Nanobody design against a DUF6894 domain-containing protein

The target is a DUF6894 domain-containing protein from an Alphaproteobacteria bacterium.

Target sequence: MARYFFNLRSPDKFIPDTEGQEFANLVAAKEDGLIAVREILSELVKSGGVIDTSALEITDASGTVRATIPLRQALRFSAE

Starting nanobody, numbered sequentially along the chain: QVQLQESGGGLVQPGGSLRLSCAASGDSSYFYPMGWYRQAPGHQRELVAVKRSGGKPRYTESVKGRFTISRDNARKMVYLQMNSLKPEDTAVYYCNAKALYTVRGRLDSADYWGQGTQVTVSS

Predicted complex (target, then binder):
Amino acid sequence: MARYFFNLRSPDKFIPDTEGQEFANLVAAKEDGLIAVREILSELVKSGGVIDTSALEITDASGTVRATIPLRQALRFSAE
Amino acid sequence: QVQLQESGGGLVQPGGSLRLSCAASGDSSYFYPMGWYRQAPGHQRELVAVKRSGGKPRYTESVKGRFTISRDNARKMVYLQMNSLKPEDTAVYYCNAKALYTVRGRLDSADYWGQGTQVTVSS
Repeated sequence: MARYFFNLRSPDKFIPDTEGQEFANLVAAKEDGLIAVREILSELVKSGGVIDTSALEITDASGTVRATIPLRQALRFSAE
Repeated sequence: QVQLQESGGGLVQPGGSLRLSCAASGDSSYFYPMGWYRQAPGHQRELVAVKRSGGKPRYTESVKGRFTISRDNARKMVYLQMNSLKPEDTAVYYCNAKALYTVRGRLDSADYWGQGTQVTVSS
């Protein structure tokens, strides 16, 4: 078990996760992080907001970034 | 603006159960995580349970197996089912939500807290 923090880094703003959550491992944290990114994208789409270069940064308790999930990377498009 | 309103607190004997409810109202269309915190006299406020609209719930260790958080995203509700209550669960329980919104097309956030509901577990 380890505590990870889901911070949102935007071009002009950093929104920290001050509480964090316990996960079995980084893989579990990344799986939950992708769900969180999809929820954020849903809100942006509903509000007509900009899908920019913002990313979810997953840090450990020391503040080290262990994974980064750009919002755009969670979108899927057909080849067409 | 978002308002959170808790209900369901009260006095209960050890081993009893309570169900807390929190209703969110206001202009925000998204609550990234919602959860329950508690604060006993002389202690810092601590996380009890948290759940995003998706994903698995998370609990503080002392309540695992006894408390269950659930959400009704369509109605903007979060619930805490508290079973096997112990005197050490006595506290004011607060609902918390992080609302996401856009300012000039960009994300921002704000934390919202309810006024709290007292849970007292005593003989």

All structures and changes in binding described here are computed predictions, not measurements.

Trial 1. Gly105Leu replaces a CDR3 glycine whose backbone hydrogen-bonds to that of target Val50. Predicted affinity is about the same, and the starting design remains the current lead. The variant cannot be placed reliably, so the leucine's contacts are unknown.

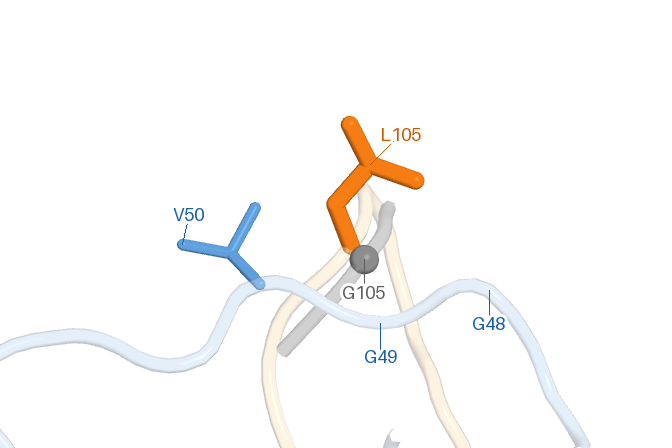
Gly105Leu near target Gly48, Gly49 and Val50, with the old residue gray, the new one orange and the target's residues blue. Here and below, any dashes link polar atoms that lie close in one sampled model; a bond that most other predictions lack is treated as absent in the text.

Trial 2. Tyr32Val/Ser53Arg changes a CDR1 tyrosine resting on target Ala36 and Ile40, and a CDR2 serine grazing target Glu39. Predicted affinity hardly moves, and the pair is dropped. The modelled pose is too uncertain to interpret.

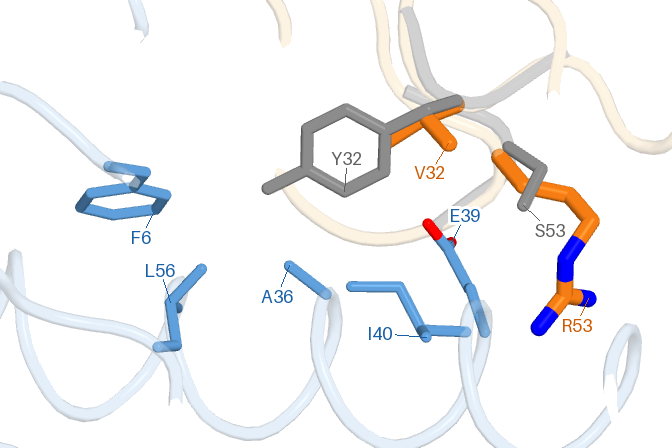
Tyr32Val/Ser53Arg laid onto the earlier pose, near target Ala36, Glu39 and Ile40.

Trial 3. Tyr30Phe/Leu100Ile alters a CDR1 tyrosine lying against target Glu39 and Glu43, and a CDR3 leucine just reaching target Ile40 and Glu43. These conservative edits leave predicted affinity level and are not kept. No dependable structure shows their contacts.

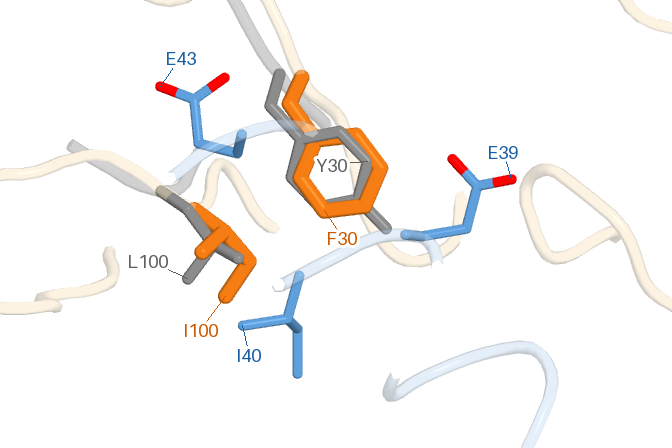
Tyr30Phe/Leu100Ile beside target Glu39, Ile40 and Glu43.

Trial 4. Thr102Ile/Gly105Asp changes the CDR3 threonine on target Ser47 and the glycine bonded to target Val50. Predicted affinity holds steady, so the current lead stays. Ile102 meets target Leu44 and Gly49, while Asp105 rests against Val50 and keeps the hydrogen bond. A bond between backbones needs no particular side chain, which may explain the tolerance at 105.

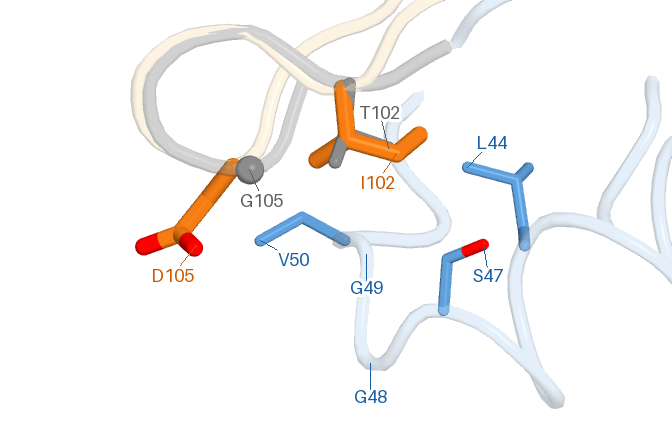
Thr102Ile/Gly105Asp with target Leu44, Ser47, Gly49 and Val50.

Trial 5. Pro33Tyr/Gly54Arg replaces a CDR1 proline lacking stable target contact and a CDR2 glycine whose backbone hydrogen-bonds to target Glu39. Predicted affinity rises sharply, and this becomes the current lead. Tyr33 lies against target Asp17 and Glu19, hydrogen-bonding to Asp17 and the Gly20 backbone. Arg54 forms salt bridges with target Asp32 and Glu39, bonds to the Asp32 backbone and touches Ile35. The pose shifts, bringing binder Leu100 onto target Leu8 and Ile15. The larger side chains probably engage surface their predecessors could not reach, but their contributions cannot be separated.

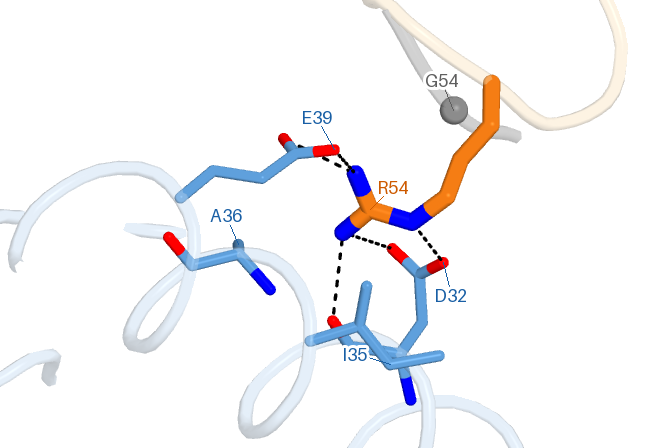
Gly54Arg with the old binder laid onto the new pose, near target Asp32, Ile35 and Glu39.

Trial 6. Arg54Trp/Asp108Glu changes the arginine bridging target Asp32 and Glu39, and a CDR3 aspartate paired with target Lys13. Predicted affinity falls steeply, and neither edit is kept. Trp54 covers target Phe6, Ile35, Ala36 and Glu39 without salt bridges, while Glu108 keeps the Lys13 bridge but loses the packing. Binder Tyr33 also loses its bond to target Gly20, so the added bulk may disturb the wider fit.

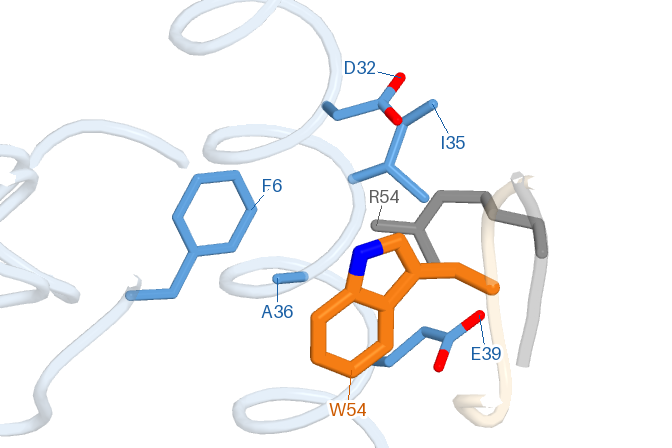
Arg54Trp among target Phe6, Asp32, Ile35, Ala36 and Glu39.

Trial 7. Ser29Asp/Arg58Tyr replaces a CDR1 serine brushing target Glu43 and a CDR2 arginine that pairs with target Glu19 while lying near target Arg3. A large decrease in predicted affinity leaves the current lead in place. Tyr58 hydrogen-bonds to Arg3 and touches target Gln21, but the salt bridge is gone and binder Tyr33 loses contacts. Asp29 stays at the edge of Glu43. Either the lost bridge or repulsion between these acids could be responsible.

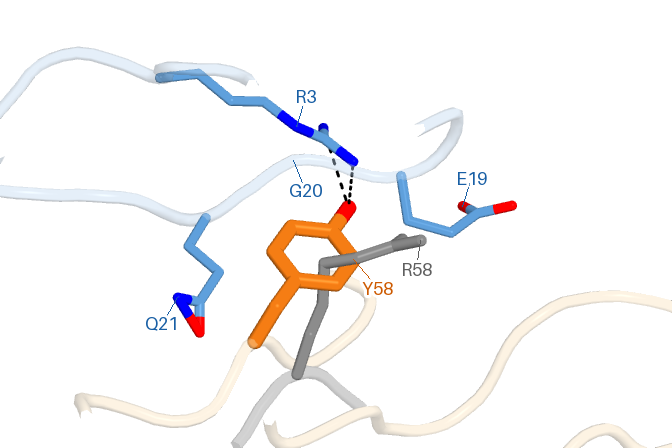
Arg58Tyr beside target Arg3, Glu19, Gly20 and Gln21.

Trial 8. Arg52Gln/Leu107Phe changes a CDR2 arginine that touches target Phe6 and Gln21 and pairs with Asp32, and a CDR3 leucine seated on target Leu8, Ile40 and Leu44. Predicted affinity falls far, and both edits are discarded. Gln52 retains only Gln21. Phe107 additionally reaches target Ser54 and Leu71, but CDR3 loses backbone hydrogen bonds to target Lys13 and Val50. The ring may displace the loop, though losing the arginine could matter as much.

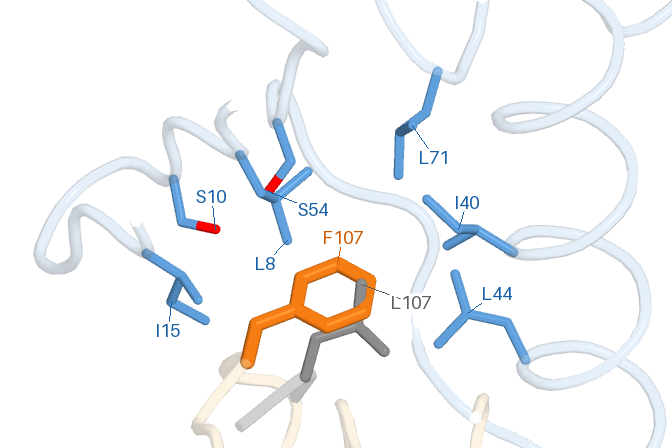
Leu107Phe among target Leu8, Ile40, Leu44, Ser54 and Leu71.

Trial 9. Ser109Gly removes a CDR3 side chain resting on target Ile15. Predicted affinity decreases, so the serine stays. Gly109 only skims Ile15, and binder Leu107 loses its backbone bond to target Lys13. Reduced packing and a more flexible loop are plausible causes.

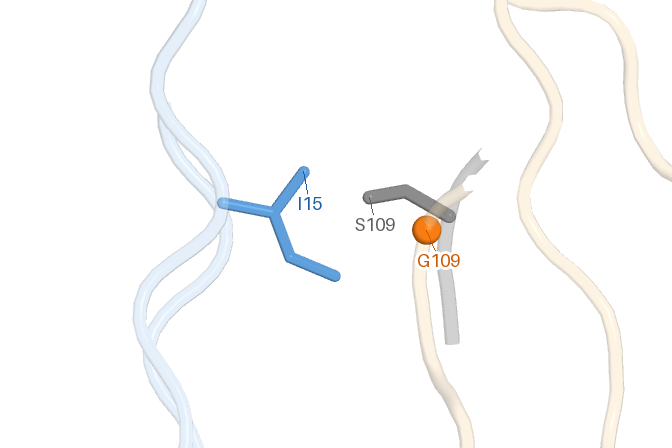
Ser109Gly next to target Ile15.

Trial 10. Arg52Tyr/Arg58Glu replaces the CDR2 arginines paired with target Asp32 and Glu19, respectively. Predicted affinity decreases greatly, and the current lead stands. Tyr52 contacts target Gly20 and Gln21, and Glu58 forms a salt bridge with target Arg3. These apparently fail to offset the loss of the original bridges and of the hydrogen bond from framework Tyr37 to target Glu19.

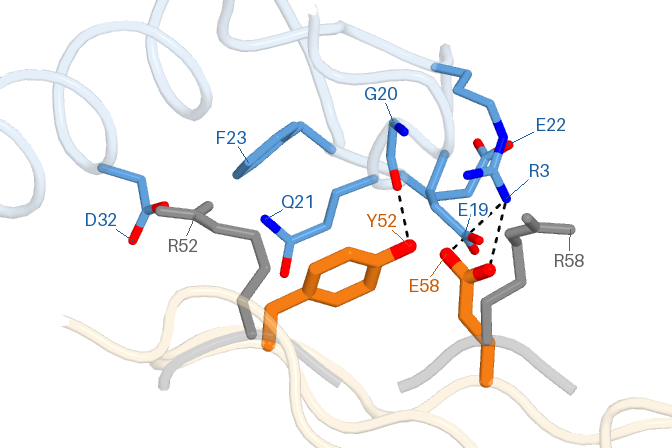
Arg52Tyr/Arg58Glu with target Arg3, Glu19, Gly20, Gln21 and Asp32.

Trial 11. Arg54Glu reverses the charge of the residue bridging target Asp32 and Glu39. Predicted affinity increases, making this the current lead. Glu54 lies against target Ile35 and Glu39, trading salt bridges for a nearby like charge, so its own contacts do not explain the gain. The benefit may be indirect, since binder Arg58 now packs against target Arg3 and hydrogen-bonds to the backbone of target Glu19 and Gly20.

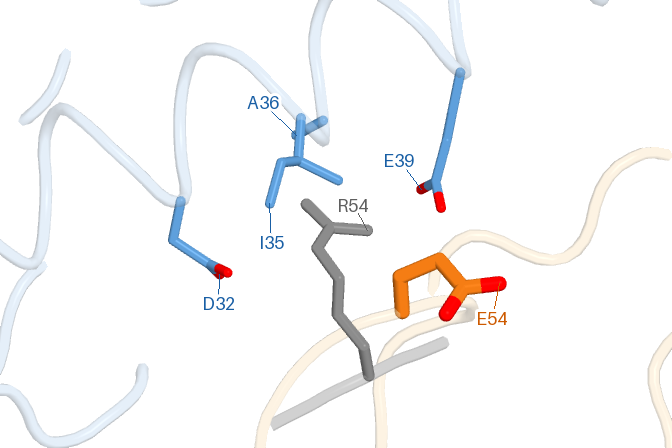
Arg54Glu near target Asp32, Ile35, Ala36 and Glu39.

Trial 12. Ser28Arg/Ser53Pro changes a CDR1 serine with no lasting target contact and the CDR2 serine grazing target Glu39. Predicted affinity rises, and both edits join the current lead. Pro53 settles against Glu39, Arg28 finds no steady partner, and binder Leu100 gains contact with target Leu8. Proline may stiffen CDR2 in a useful shape, although a long-range charge effect from the arginine is also possible.

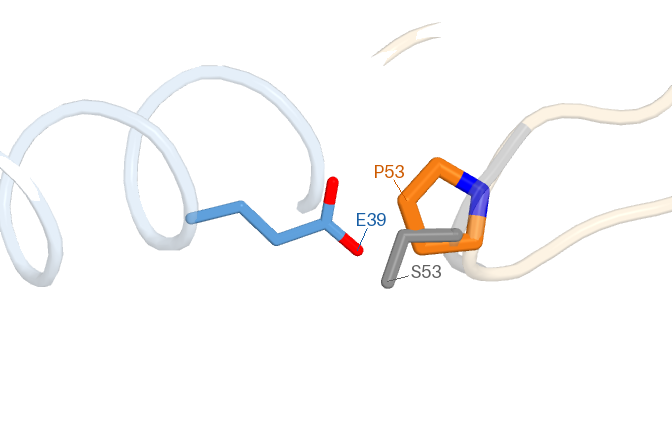
Ser53Pro beside target Glu39.

Trial 13. Ser29Gly/Leu100Phe alters the serine at the edge of target Glu43 and the leucine on target Leu8 and Ile40. Predicted affinity falls sharply, and the pair is set aside. Gly29 remains marginal and Phe100 adds target Ile15, but binder Lys98 loses its salt bridge to target Glu19, and binder Glu54 leaves target Ile35. The ring may be too bulky, or the glycine may loosen CDR1.

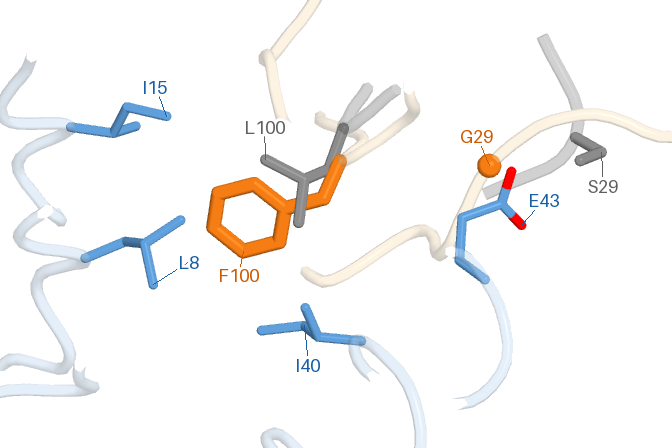
Ser29Gly/Leu100Phe with target Leu8, Ile15, Ile40 and Glu43.

Trial 14. Tyr33Glu/Lys98Leu replaces the tyrosine on target Asp17 and Glu19, and the CDR3 lysine paired with Glu19. The result is a large fall in predicted affinity, and neither edit is retained. Glu33 has no stable contact, Leu98 only brushes target Ile15, and binder Tyr37 loses its bond to Glu19. Adding an acid and removing a base probably dismantles the network around this acidic target loop.

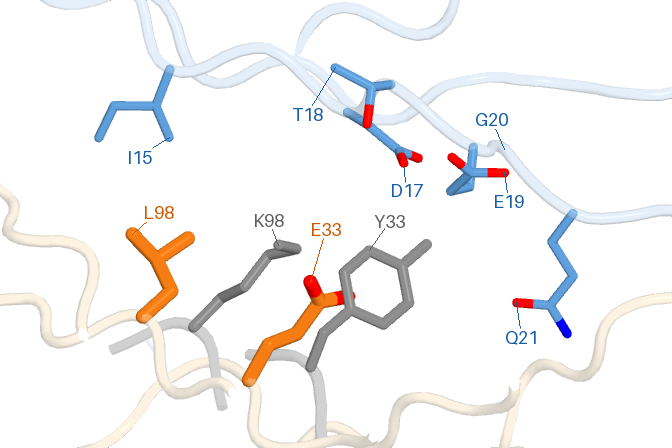
Tyr33Glu/Lys98Leu near target Ile15, Asp17 and Glu19.

Trial 15. Thr102Ser/Ser109Ile changes the threonine that touches and hydrogen-bonds to target Ser47, and the serine on target Ile15. Predicted affinity decreases steeply, leaving the current lead unchanged. Without a trustworthy pose, contacts cannot explain the loss.

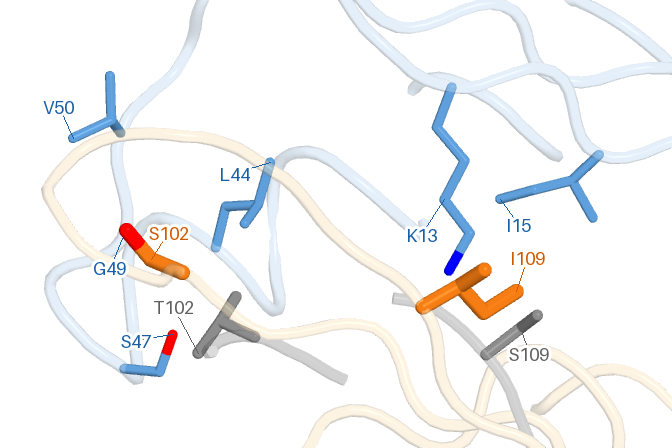
Thr102Ser/Ser109Ile with target Lys13, Ile15, Leu44 and Ser47.

Trial 16. Arg52Leu/Asp108His replaces the arginine lying on target Phe6 and Gln21, and the aspartate paired with target Lys13. Predicted affinity falls a long way, and the edits are dropped. Histidine would not be expected to preserve the salt bridge, but the variant's placement is too uncertain to confirm a cause.

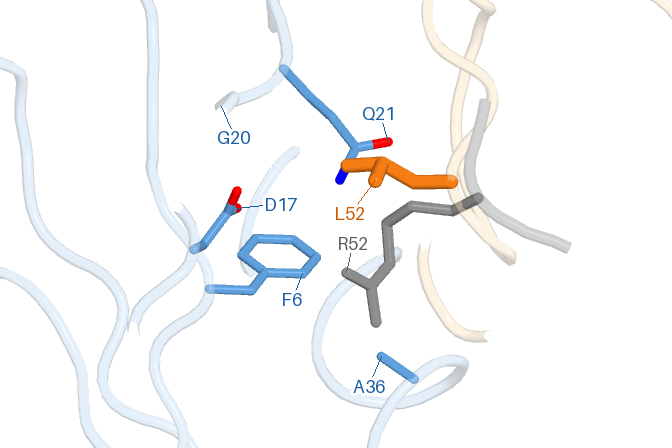
Arg52Leu laid onto the earlier pose, near target Phe6, Gly20 and Gln21.

Trial 17. Thr102Val/Gly105Asp changes the residues hydrogen-bonded to target Ser47 and Val50. Predicted affinity is essentially unchanged, so the current lead stays. Val102 loses the hydrogen bond but touches target Ser47 and Gly49, and Asp105 preserves the backbone pairing. Together with trial 4, this suggests that a branched side chain can serve at 102 without a hydroxyl.

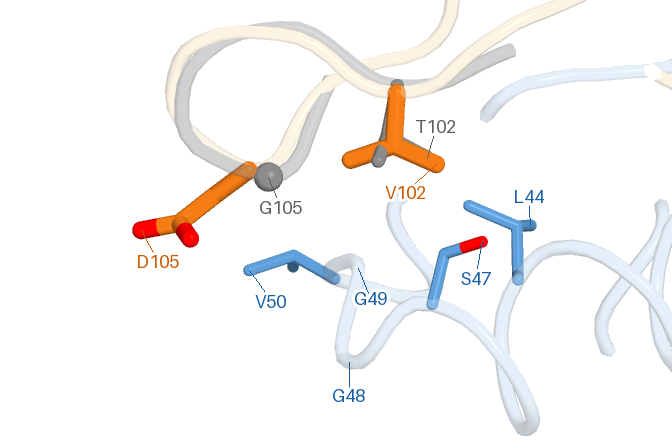
Thr102Val/Gly105Asp beside target Ser47, Gly49 and Val50.

Trial 18. Ser29Thr/Arg58Gly alters the serine skimming target Glu43 and the arginine that touches target Arg3 and bonds to the Glu19 and Gly20 backbone. Predicted affinity decreases sharply, and the pair is not kept. Neither new residue holds a target contact. Losing the arginine's hydrogen bonds seems the likelier cause, though that edit is not isolated.

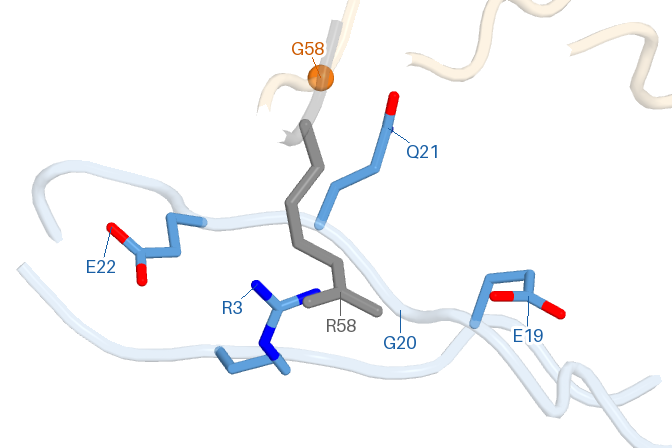
Arg58Gly near target Arg3, Glu19 and Gly20.

Trial 19. Tyr101Phe/Asp108Leu changes a CDR3 tyrosine without a steady target partner and the aspartate paired with target Lys13. Predicted affinity falls, and the current lead stands. Neither replacement engages the target, and binder Arg106 switches from target Asp52 to Asp12. The missing Lys13 salt bridge is a plausible reason.

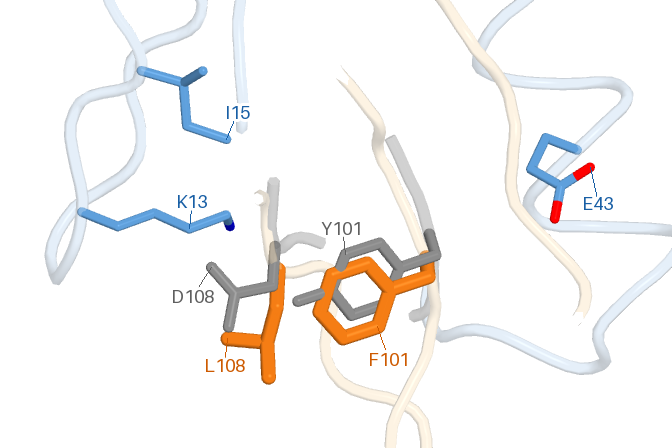
Tyr101Phe/Asp108Leu with target Lys13, Ile15 and Glu43.

The best design overall comes from trial 12 and carries Ser28Arg/Pro33Tyr/Ser53Pro/Gly54Glu. Its predicted affinity is far above that of the starting design, and its interface is modelled with confidence.

Final sequence: QVQLQESGGGLVQPGGSLRLSCAASGDRSYFYYMGWYRQAPGHQRELVAVKRPEGKPRYTESVKGRFTISRDNARKMVYLQMNSLKPEDTAVYYCNAKALYTVRGRLDSADYWGQGTQVTVSS

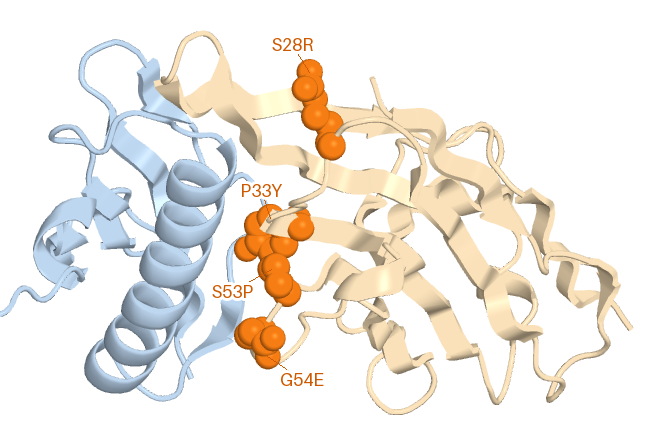
The final complex, with the target pale blue, the binder pale orange and the side chains that differ from the start as orange spheres.

The predictions favor a binder that surrounds the target's Asp17 to Gly20 loop with hydrogen-bond donors and positive charge, supplied here by Tyr33, Tyr37, Lys98 and Arg58. In CDR2 they favor Arg52 against target Phe6 and Gln21, and Pro53 and Glu54 against the target helix bearing Ile35 and Glu39, which binder Tyr30 also contacts. Of these preferences, only glutamate over arginine at 54 is tested alone.

In CDR3, the predictions favor leucines at 100 and 107 on the hydrophobic patch around target Leu8 and Ile40, aspartate at 108 for target Lys13, and serine over glycine at 109. Positions 102 and 105 are more forgiving, accepting a branched side chain and an aspartate, respectively, with the backbone bond to target Val50 intact. Judging from paired edits, the changes to avoid are aromatic bulk at 54, 100 or 107, an acid at 33, and replacement of binder Arg52, Arg58, Lys98 or Asp108.